# Reading a minibinder interface on an olive disease resistance protein

The target was a disease resistance N-terminal domain-containing protein from olive, Olea europaea subsp. europaea.

Target sequence: MGIENIYLGHFFTILLEKLSSSELLEFLRRLGIEALQEELRTTMLMIKAVLTDVENKQRGKLVSKWLRDLQSSAYKLDELVDRVIKNPSPKKNEAAPTASKLRNISSRLEVLSKEISKLDLVENVTMAPYRTGEMFQMASFME

Starting design: GILQKYLAAIQLAIAEWEEKAKSDDPKKKADAERMVRKGKGMARETKRNIRKQERRDRLTGRHHHHQ

Modelled complex:
């Protein structure tokens, strides 16, 4: 796929536009959960604000996992939002599961947002003369 | 760094929510006020993490630890 590596920030921009669609807002409004749209939008904006900087970090295990989980959540959100835009007035038996999945994704994104602090703290705990387990660009002087 | 950019994004979100909390619609006002409280909690946690990083930086190169 390759989307997460090169276009994840761009994908977030597209997805944020979809989150502002009248179809999604109407769907959420009818279910009494319009606040969920604002929660999703705000969490994505917070993540987007640091996304380029995180992508520019050395791709250790923690950063790579975070980016994969973020991409997975973003793809699932995109799929659900597209489903709502295509059929904004679904029958009750389909609307409730879709709303539940949107809440689950919002929760996942909030967890990823809180993990941003862990990504920065790991980098700032560097001990340049001591590196174990680091693969990329490790100083040969230590090995 | 990243934590400072993240904190700035949280603070922008709080400001937007505080503006929405001025709504005449009681439900929109209540929803916005909940988001303000949530955002302020996130900001406090992020500020604590920034202080932890600054303390760590001081401990690795601080004048008081030259002793």
């Amino acid at each position: 796929m390759g989307i997460e590596n090169i276009y994840l920030g761009h994908f977030f921009t597209i997805l944020l536009e979809k989150l502002s669609s009248s179809e999604l807002l109407e769907f959420l409004r009818r279910l009494g959960i319009e606040a969920l749209q604002e929660e999703l939008r705000t969490t994505m904006l917070m993540i987007k604000a640091v996304l380029t900087d995180v992508e520019n970090k050395q791709r250790g295990k923690l950063v790579s996992k975070w980016l994969r989980d973020l991409q997975s959540s973003a793809y699932k959100l995109d799929e659900l939002v597209d489903r709502v835009i295509k059929n904004p007035s679904p029958k009750k038996n389909e609307a409730a599961p879709t709303a539940s999945k949107l809440r689950n994704i919002s929760s996942r994104l909030e967890v990823l947002s809180k993990e941003i602090s862990k990504l920065d703290l790991v980098e700032n705990v560097t001990m340049a003369p001591y590196r174990t387990g680091e693969m990329f660009q490790m100083a040969s002087f230590m090995e | 760094g990243i934590l400072q950019k993240y904190l700035a994004a949280i603070q922008l979100a709080i400001a937007e929510w505080e503006e929405k909390a001025k709504s005449d619609d009681p439900k929109k006002k209540a929803d916005a006020e909940r988001m303000v409280r949530k955002g302020k909690g996130m900001a406090r946690e992020t500020k604590r993490n920034i202080r932890k990083q600054e303390r760590r930086d001081r401990l690795t190169g601080r004048h008081h630890h030259h002793q």

The 67-residue binder laid two helices against a largely helical face of the target. On its first helix, I2 sat against target V50, D53, V54, K57 and D120, K5 paired with target D53, and Y6 reached target M46, S113 and I116. Binder A9 and I10 also leaned on M46, while W17 met target E38 and T42. The second helix ran from target A35 and E39, past E110 and S117, to L121, N124 and V125.

All structures here were computed, as was every verdict on whether binding rose, fell or held; none was measured. Each mutant was made from, and compared with, the best design so far, called the baseline.

## 1. Y6I

Y6I, in the binder's first helix, caused a large decrease in predicted affinity. The tyrosine had rested against target M46, S113 and I116 and hydrogen-bonded to S113, including its backbone. With isoleucine, the binder could not be placed reliably. A side chain branched right next to the backbone may have fitted this site poorly.

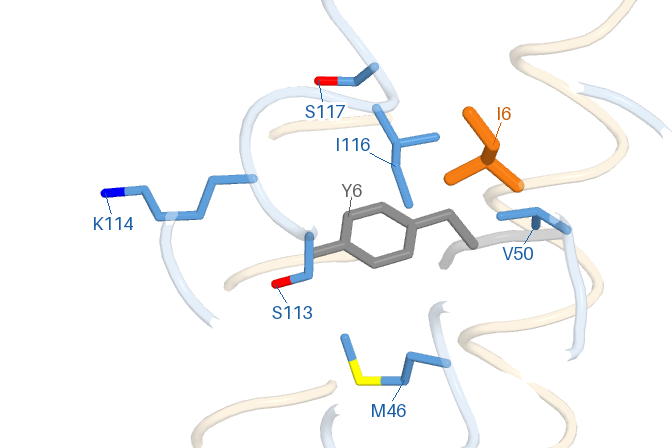
Y6I near target M46, S113 and I116, with the old side chain gray, the new one orange and target residues blue. Only one of the repeated predictions is pictured each time, with dashes for its possible hydrogen bonds; the discussion ignores those that don't recur across predictions.

## 2. M35K

Predicted affinity was essentially unchanged by M35K, in the second helix. Lysine lay against target E39 as methionine had, without forming a salt bridge. A few contacts elsewhere dropped out, including the hydrogen bond from binder W17 to target T42. The baseline kept methionine.

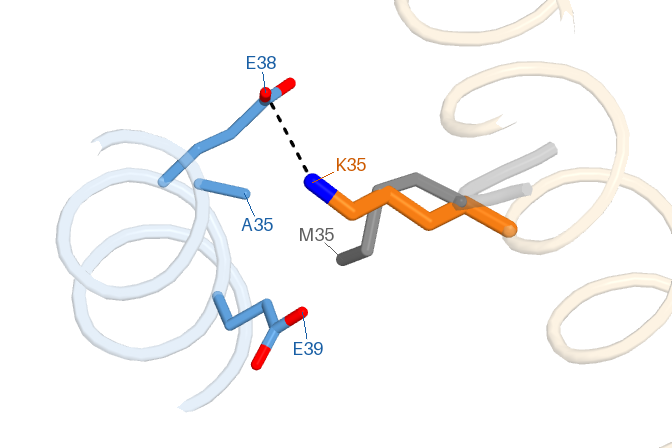
M35K beside target A35, E38 and E39.

## 3. Y6D

With Y6D, predicted affinity decreased sharply, and no dependable binding arrangement emerged. Aspartate is short and charged, so it would probably pay to shed its water beside target M46 and I116 while replacing little of the tyrosine's nonpolar surface.

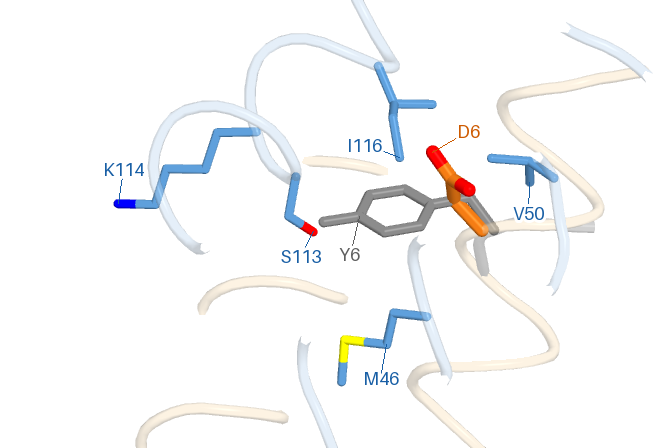
Y6D laid onto the earlier design's pose, near target M46, V50 and I116.

## 4. Q53P

Q53P, late in the second helix, left predicted affinity about level. The glutamine had touched target L121 and N124 and hydrogen-bonded to the latter, whereas proline made no lasting contact. Since proline also tends to disrupt helices, this stretch seemed to contribute little. The mutation was not retained.

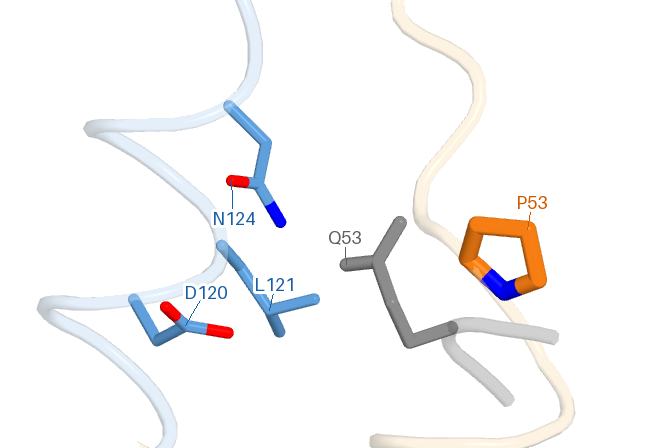
Q53P near target D120, L121 and N124.

## 5. I2R

I2R, at the start of the first helix, brought a steep decrease in predicted affinity. Isoleucine had nestled against target V50 and V54, with D53, K57 and D120 around it. The arginine mutant had no trustworthy docked position. The nearby acids might have welcomed a positive charge, but compact nonpolar packing apparently mattered more.

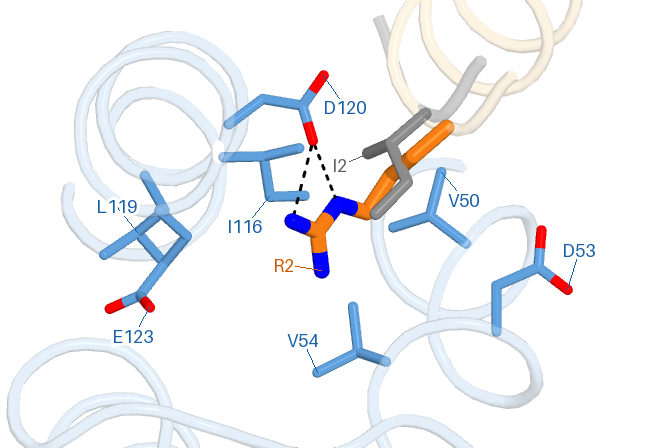
I2R among target V50, D53, V54 and D120.

## 6. K5F

Predicted affinity decreased with K5F. The binder's lysine had lain along target D53 and formed a salt bridge with it, which phenylalanine cannot do. Losing that pairing was a plausible cause, although the mutant's placement was too uncertain to show what the ring did instead.

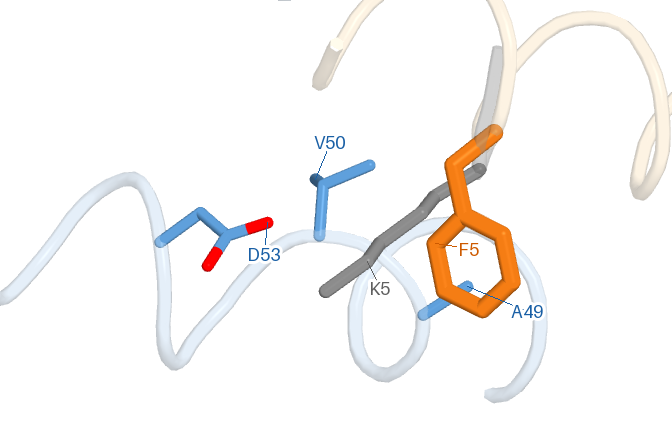
K5F beside target A49, V50 and D53.

## 7. Y6L

Y6L increased predicted affinity and became the baseline. Leucine kept the contact with target I116 but gave up the tyrosine's contacts with M46 and S113, hydrogen bonds included. Elsewhere, binder R56 gained a hydrogen bond to the backbone of target L121, and W17 lost its bond to target T42.

The contacts alone did not explain the gain. Leucine is nonpolar, unlike aspartate, and branches farther from the backbone than isoleucine, which suits a helix better. Shape and helix stability may therefore have outweighed the tyrosine's hydrogen bonds.

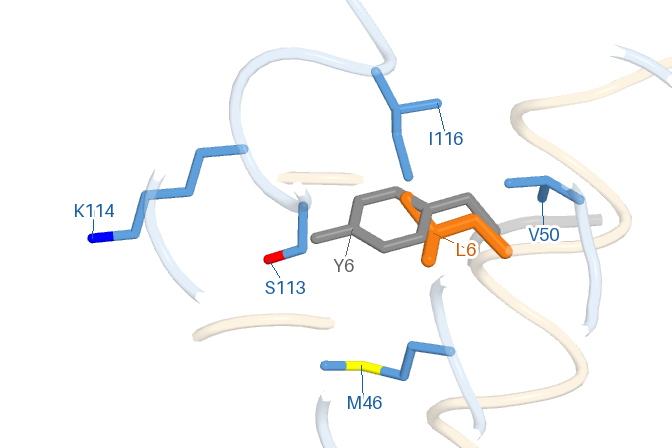
Y6L near target M46, S113 and I116.

## 8. M35Q

M35Q made no appreciable difference to predicted affinity. Glutamine replaced the methionine's packing against target E39 with a hydrogen bond, and binder W17 regained its bond to target T42. Such bonds compete with water, which may be why they brought no net benefit. Methionine stayed.

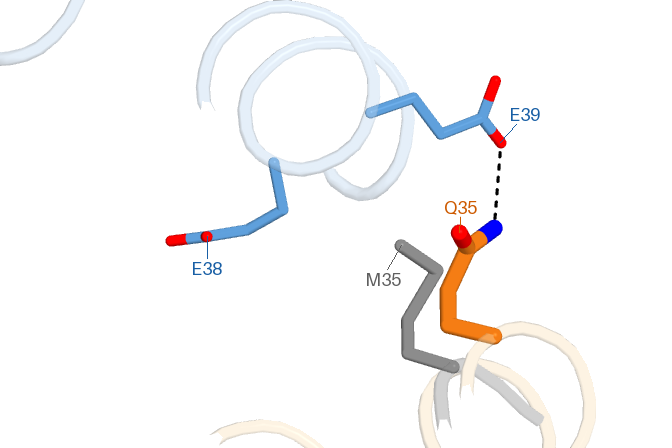
M35Q beside target E38 and E39.

## 9. E16F

An increase in predicted affinity followed E16F, in the first helix, and the mutation was carried forward. The glutamate had formed a salt bridge with target R41 but also sat close to the like charge of target E38. Phenylalanine lay against E38 instead. Relieving repulsion and adding packing probably outweighed the lost bridge, although the binder also shifted and its R56 lost the bond to the target's L121 backbone.

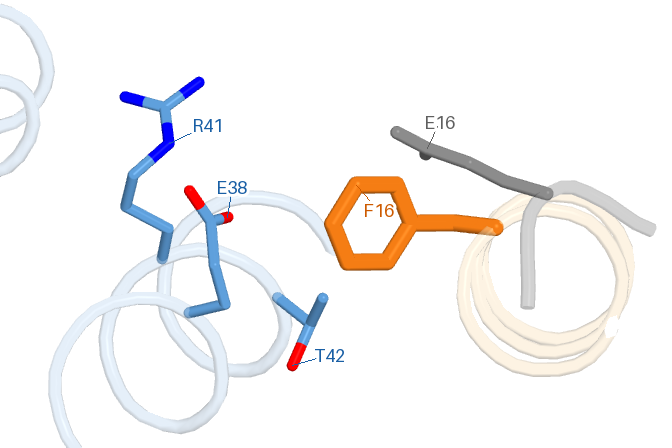
E16F near target E38, R41 and T42.

## 10. A13K

A13K, also in the first helix, decreased predicted affinity greatly. Both alanine and lysine touched target T42, while binder N49 lost its packing against target S117. That modest change hardly accounted for the drop. A long, charged side chain may have been difficult to house where a methyl group had already reached the target.

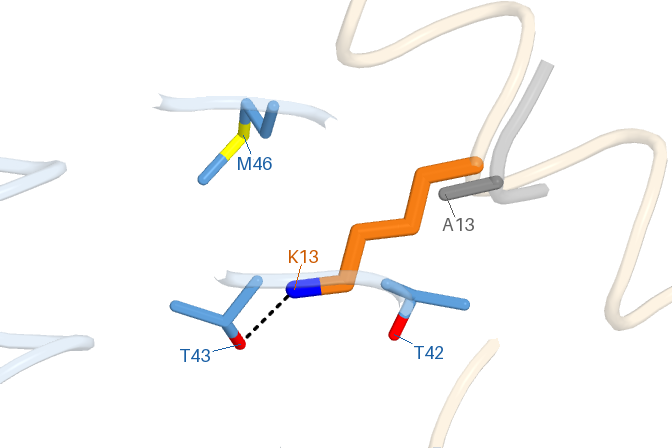
A13K beside target T42, T43 and M46.

## 11. R56E

Predicted affinity held steady with R56E, near the end of the second helix. In this baseline the arginine only grazed target L121, and glutamate made no persistent contact. Tolerance of a charge reversal suggested a peripheral position, and arginine was kept.

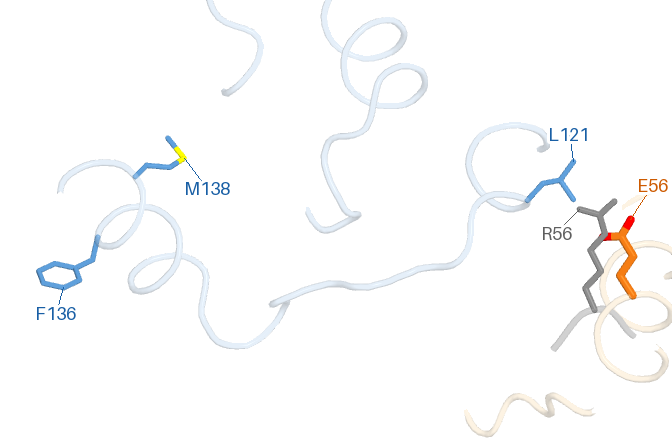
R56E with target L121, F136 and M138.

## 12. K5R

The conservative mutation K5R decreased predicted affinity. Arginine preserved both the packing and the salt bridge with target D53, but the binder moved, and its Q53 lost a hydrogen bond it had by then formed with target D120. Taken with K5F, this suggested that lysine's slim shape mattered, since positive charge alone was not enough.

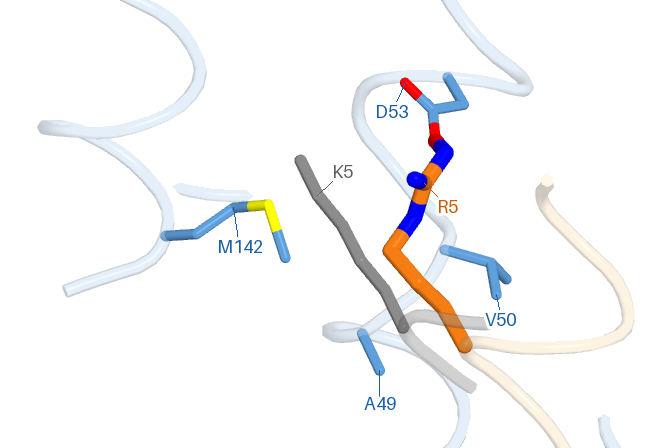
K5R beside target A49, V50 and D53.

## 13. Q53V

Q53V neither increased nor decreased predicted affinity noticeably. Valine gave up the hydrogen bond to target D120 and only brushed D120 and L121. As with proline, the binder did without the glutamine, so losing this bond was probably not what had hurt K5R. The baseline stood.

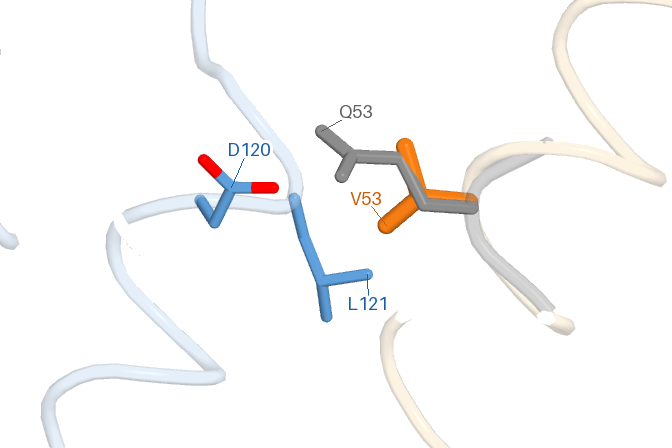
Q53V near target D120 and L121, with the old binder laid onto the new pose.

## 14. G39L

With G39L, in the second helix, predicted affinity increased, making this mutant the baseline. Glycine had offered the target no consistent contact, whereas leucine reached target M46, a nonpolar residue suited to such packing. Replacing a flexible glycine may also have steadied the helix.

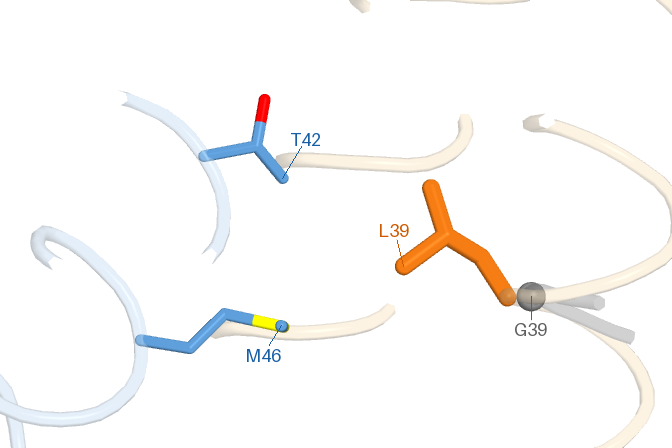
G39L beside target T42 and M46.

## 15. H64V

H64V, in the binder's tail, had no clear effect on predicted affinity and was not adopted. Neither side chain engaged the target steadily. Binder R56 gained packing and a backbone hydrogen bond with target L121, without evident benefit.

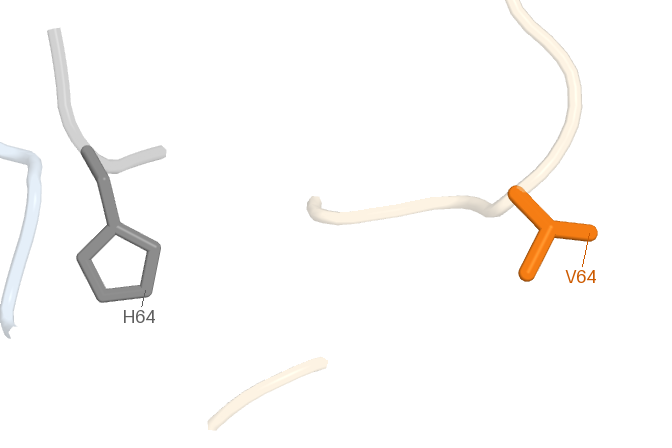
H64V, with the old binder laid onto the new pose and no target residue close enough to draw.

## 16. H63S

Predicted affinity stayed about the same for the neighbouring mutation H63S, so histidine remained. This tail position had no stable hold on the target before or after. The bond from binder R56 to the target's L121 backbone appeared again, and again seemed to count for little.

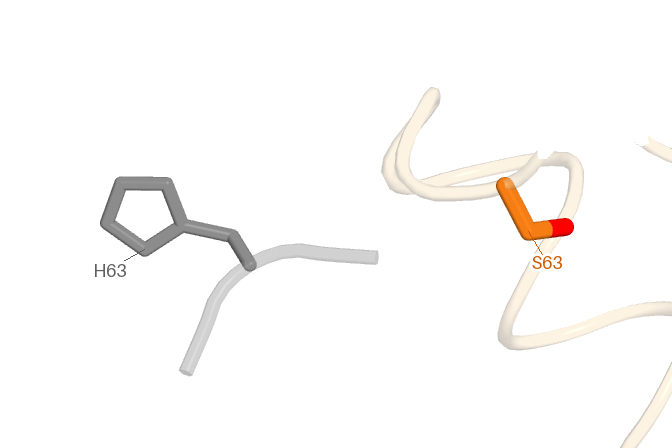
H63S, with the old binder laid onto the new pose and no target residue within drawing range.

## 17. E45R

E45R, in the second helix, left predicted affinity much as it was. Glutamate had just skimmed target K118, while arginine sat near the like charge of target K114. The binder shifted, and its M42 lost contact with K114. The contacts did not explain why this cost so little; the baseline kept glutamate.

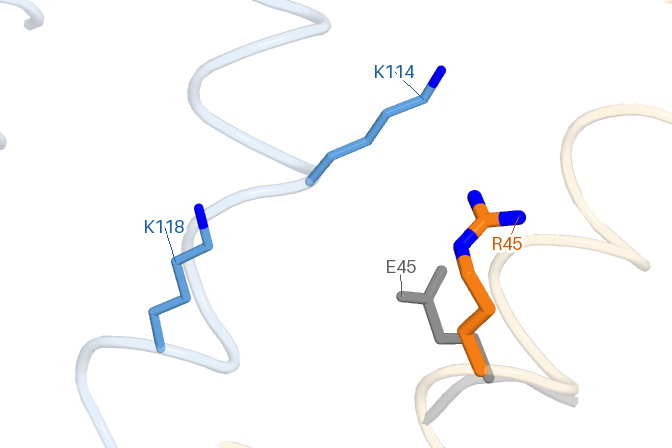
E45R near target K114 and K118.

## 18. T60S

No real change in predicted affinity came from T60S, at the end of the second helix. Neither threonine nor serine held a contact with the target, so removing a methyl group presumably mattered little. Threonine was retained.

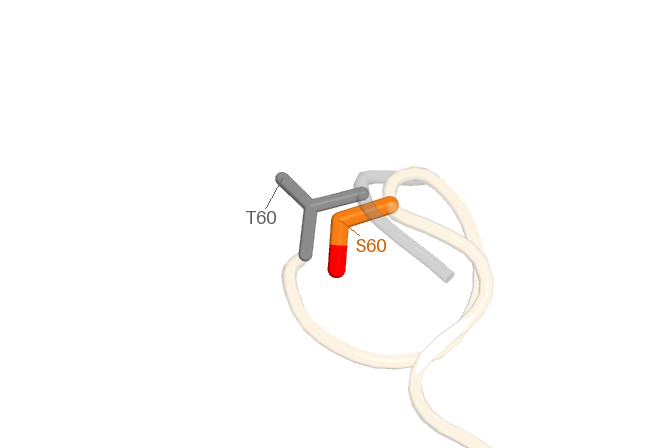
T60S, with the old binder laid onto the new pose and no target residue near enough to show.

## The resulting design

The best design was mutant 14, carrying Y6L, E16F and G39L. Its predicted affinity was far higher than that of the starting design, and its interface was modelled with confidence.

Final design: GILQKLLAAIQLAIAFWEEKAKSDDPKKKADAERMVRKLKGMARETKRNIRKQERRDRLTGRHHHHQ

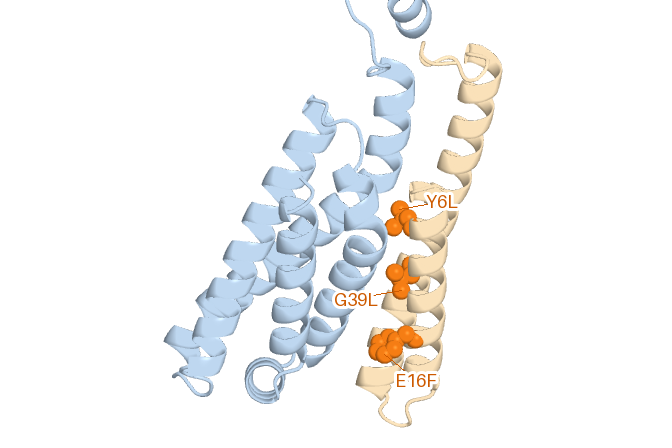
The final complex, with the target pale blue, the binder pale orange and side chains that differ from the start as orange spheres.

## What this target wants

The predictions favored well-fitted nonpolar side chains along the first helix: isoleucine at binder position 2 against target V50 and V54, leucine at 6 against target I116, and phenylalanine at 16 against target E38. They also favored leucine at 39, which joined binder A9, I10 and M42 around target M46. Position 5 did best with lysine opposite target D53, and position 13 did better with alanine than lysine beside target T42.

Binder W17 against target E38, E39 and T42, and salt bridges from binder R34 and K38 to target E39 and E110 respectively, also featured in the final model, but their importance went untested.

The computed results argued against arginine at 2, phenylalanine or arginine at 5, isoleucine or aspartate at 6, lysine at 13, and an acid at 16 facing target E38. Binder positions 35, 45, 53, 56, 60, 63 and 64 tolerated the mutations tried. Overall, the predictions favored side-chain fit and nonpolar packing over additional hydrogen bonds at the edges.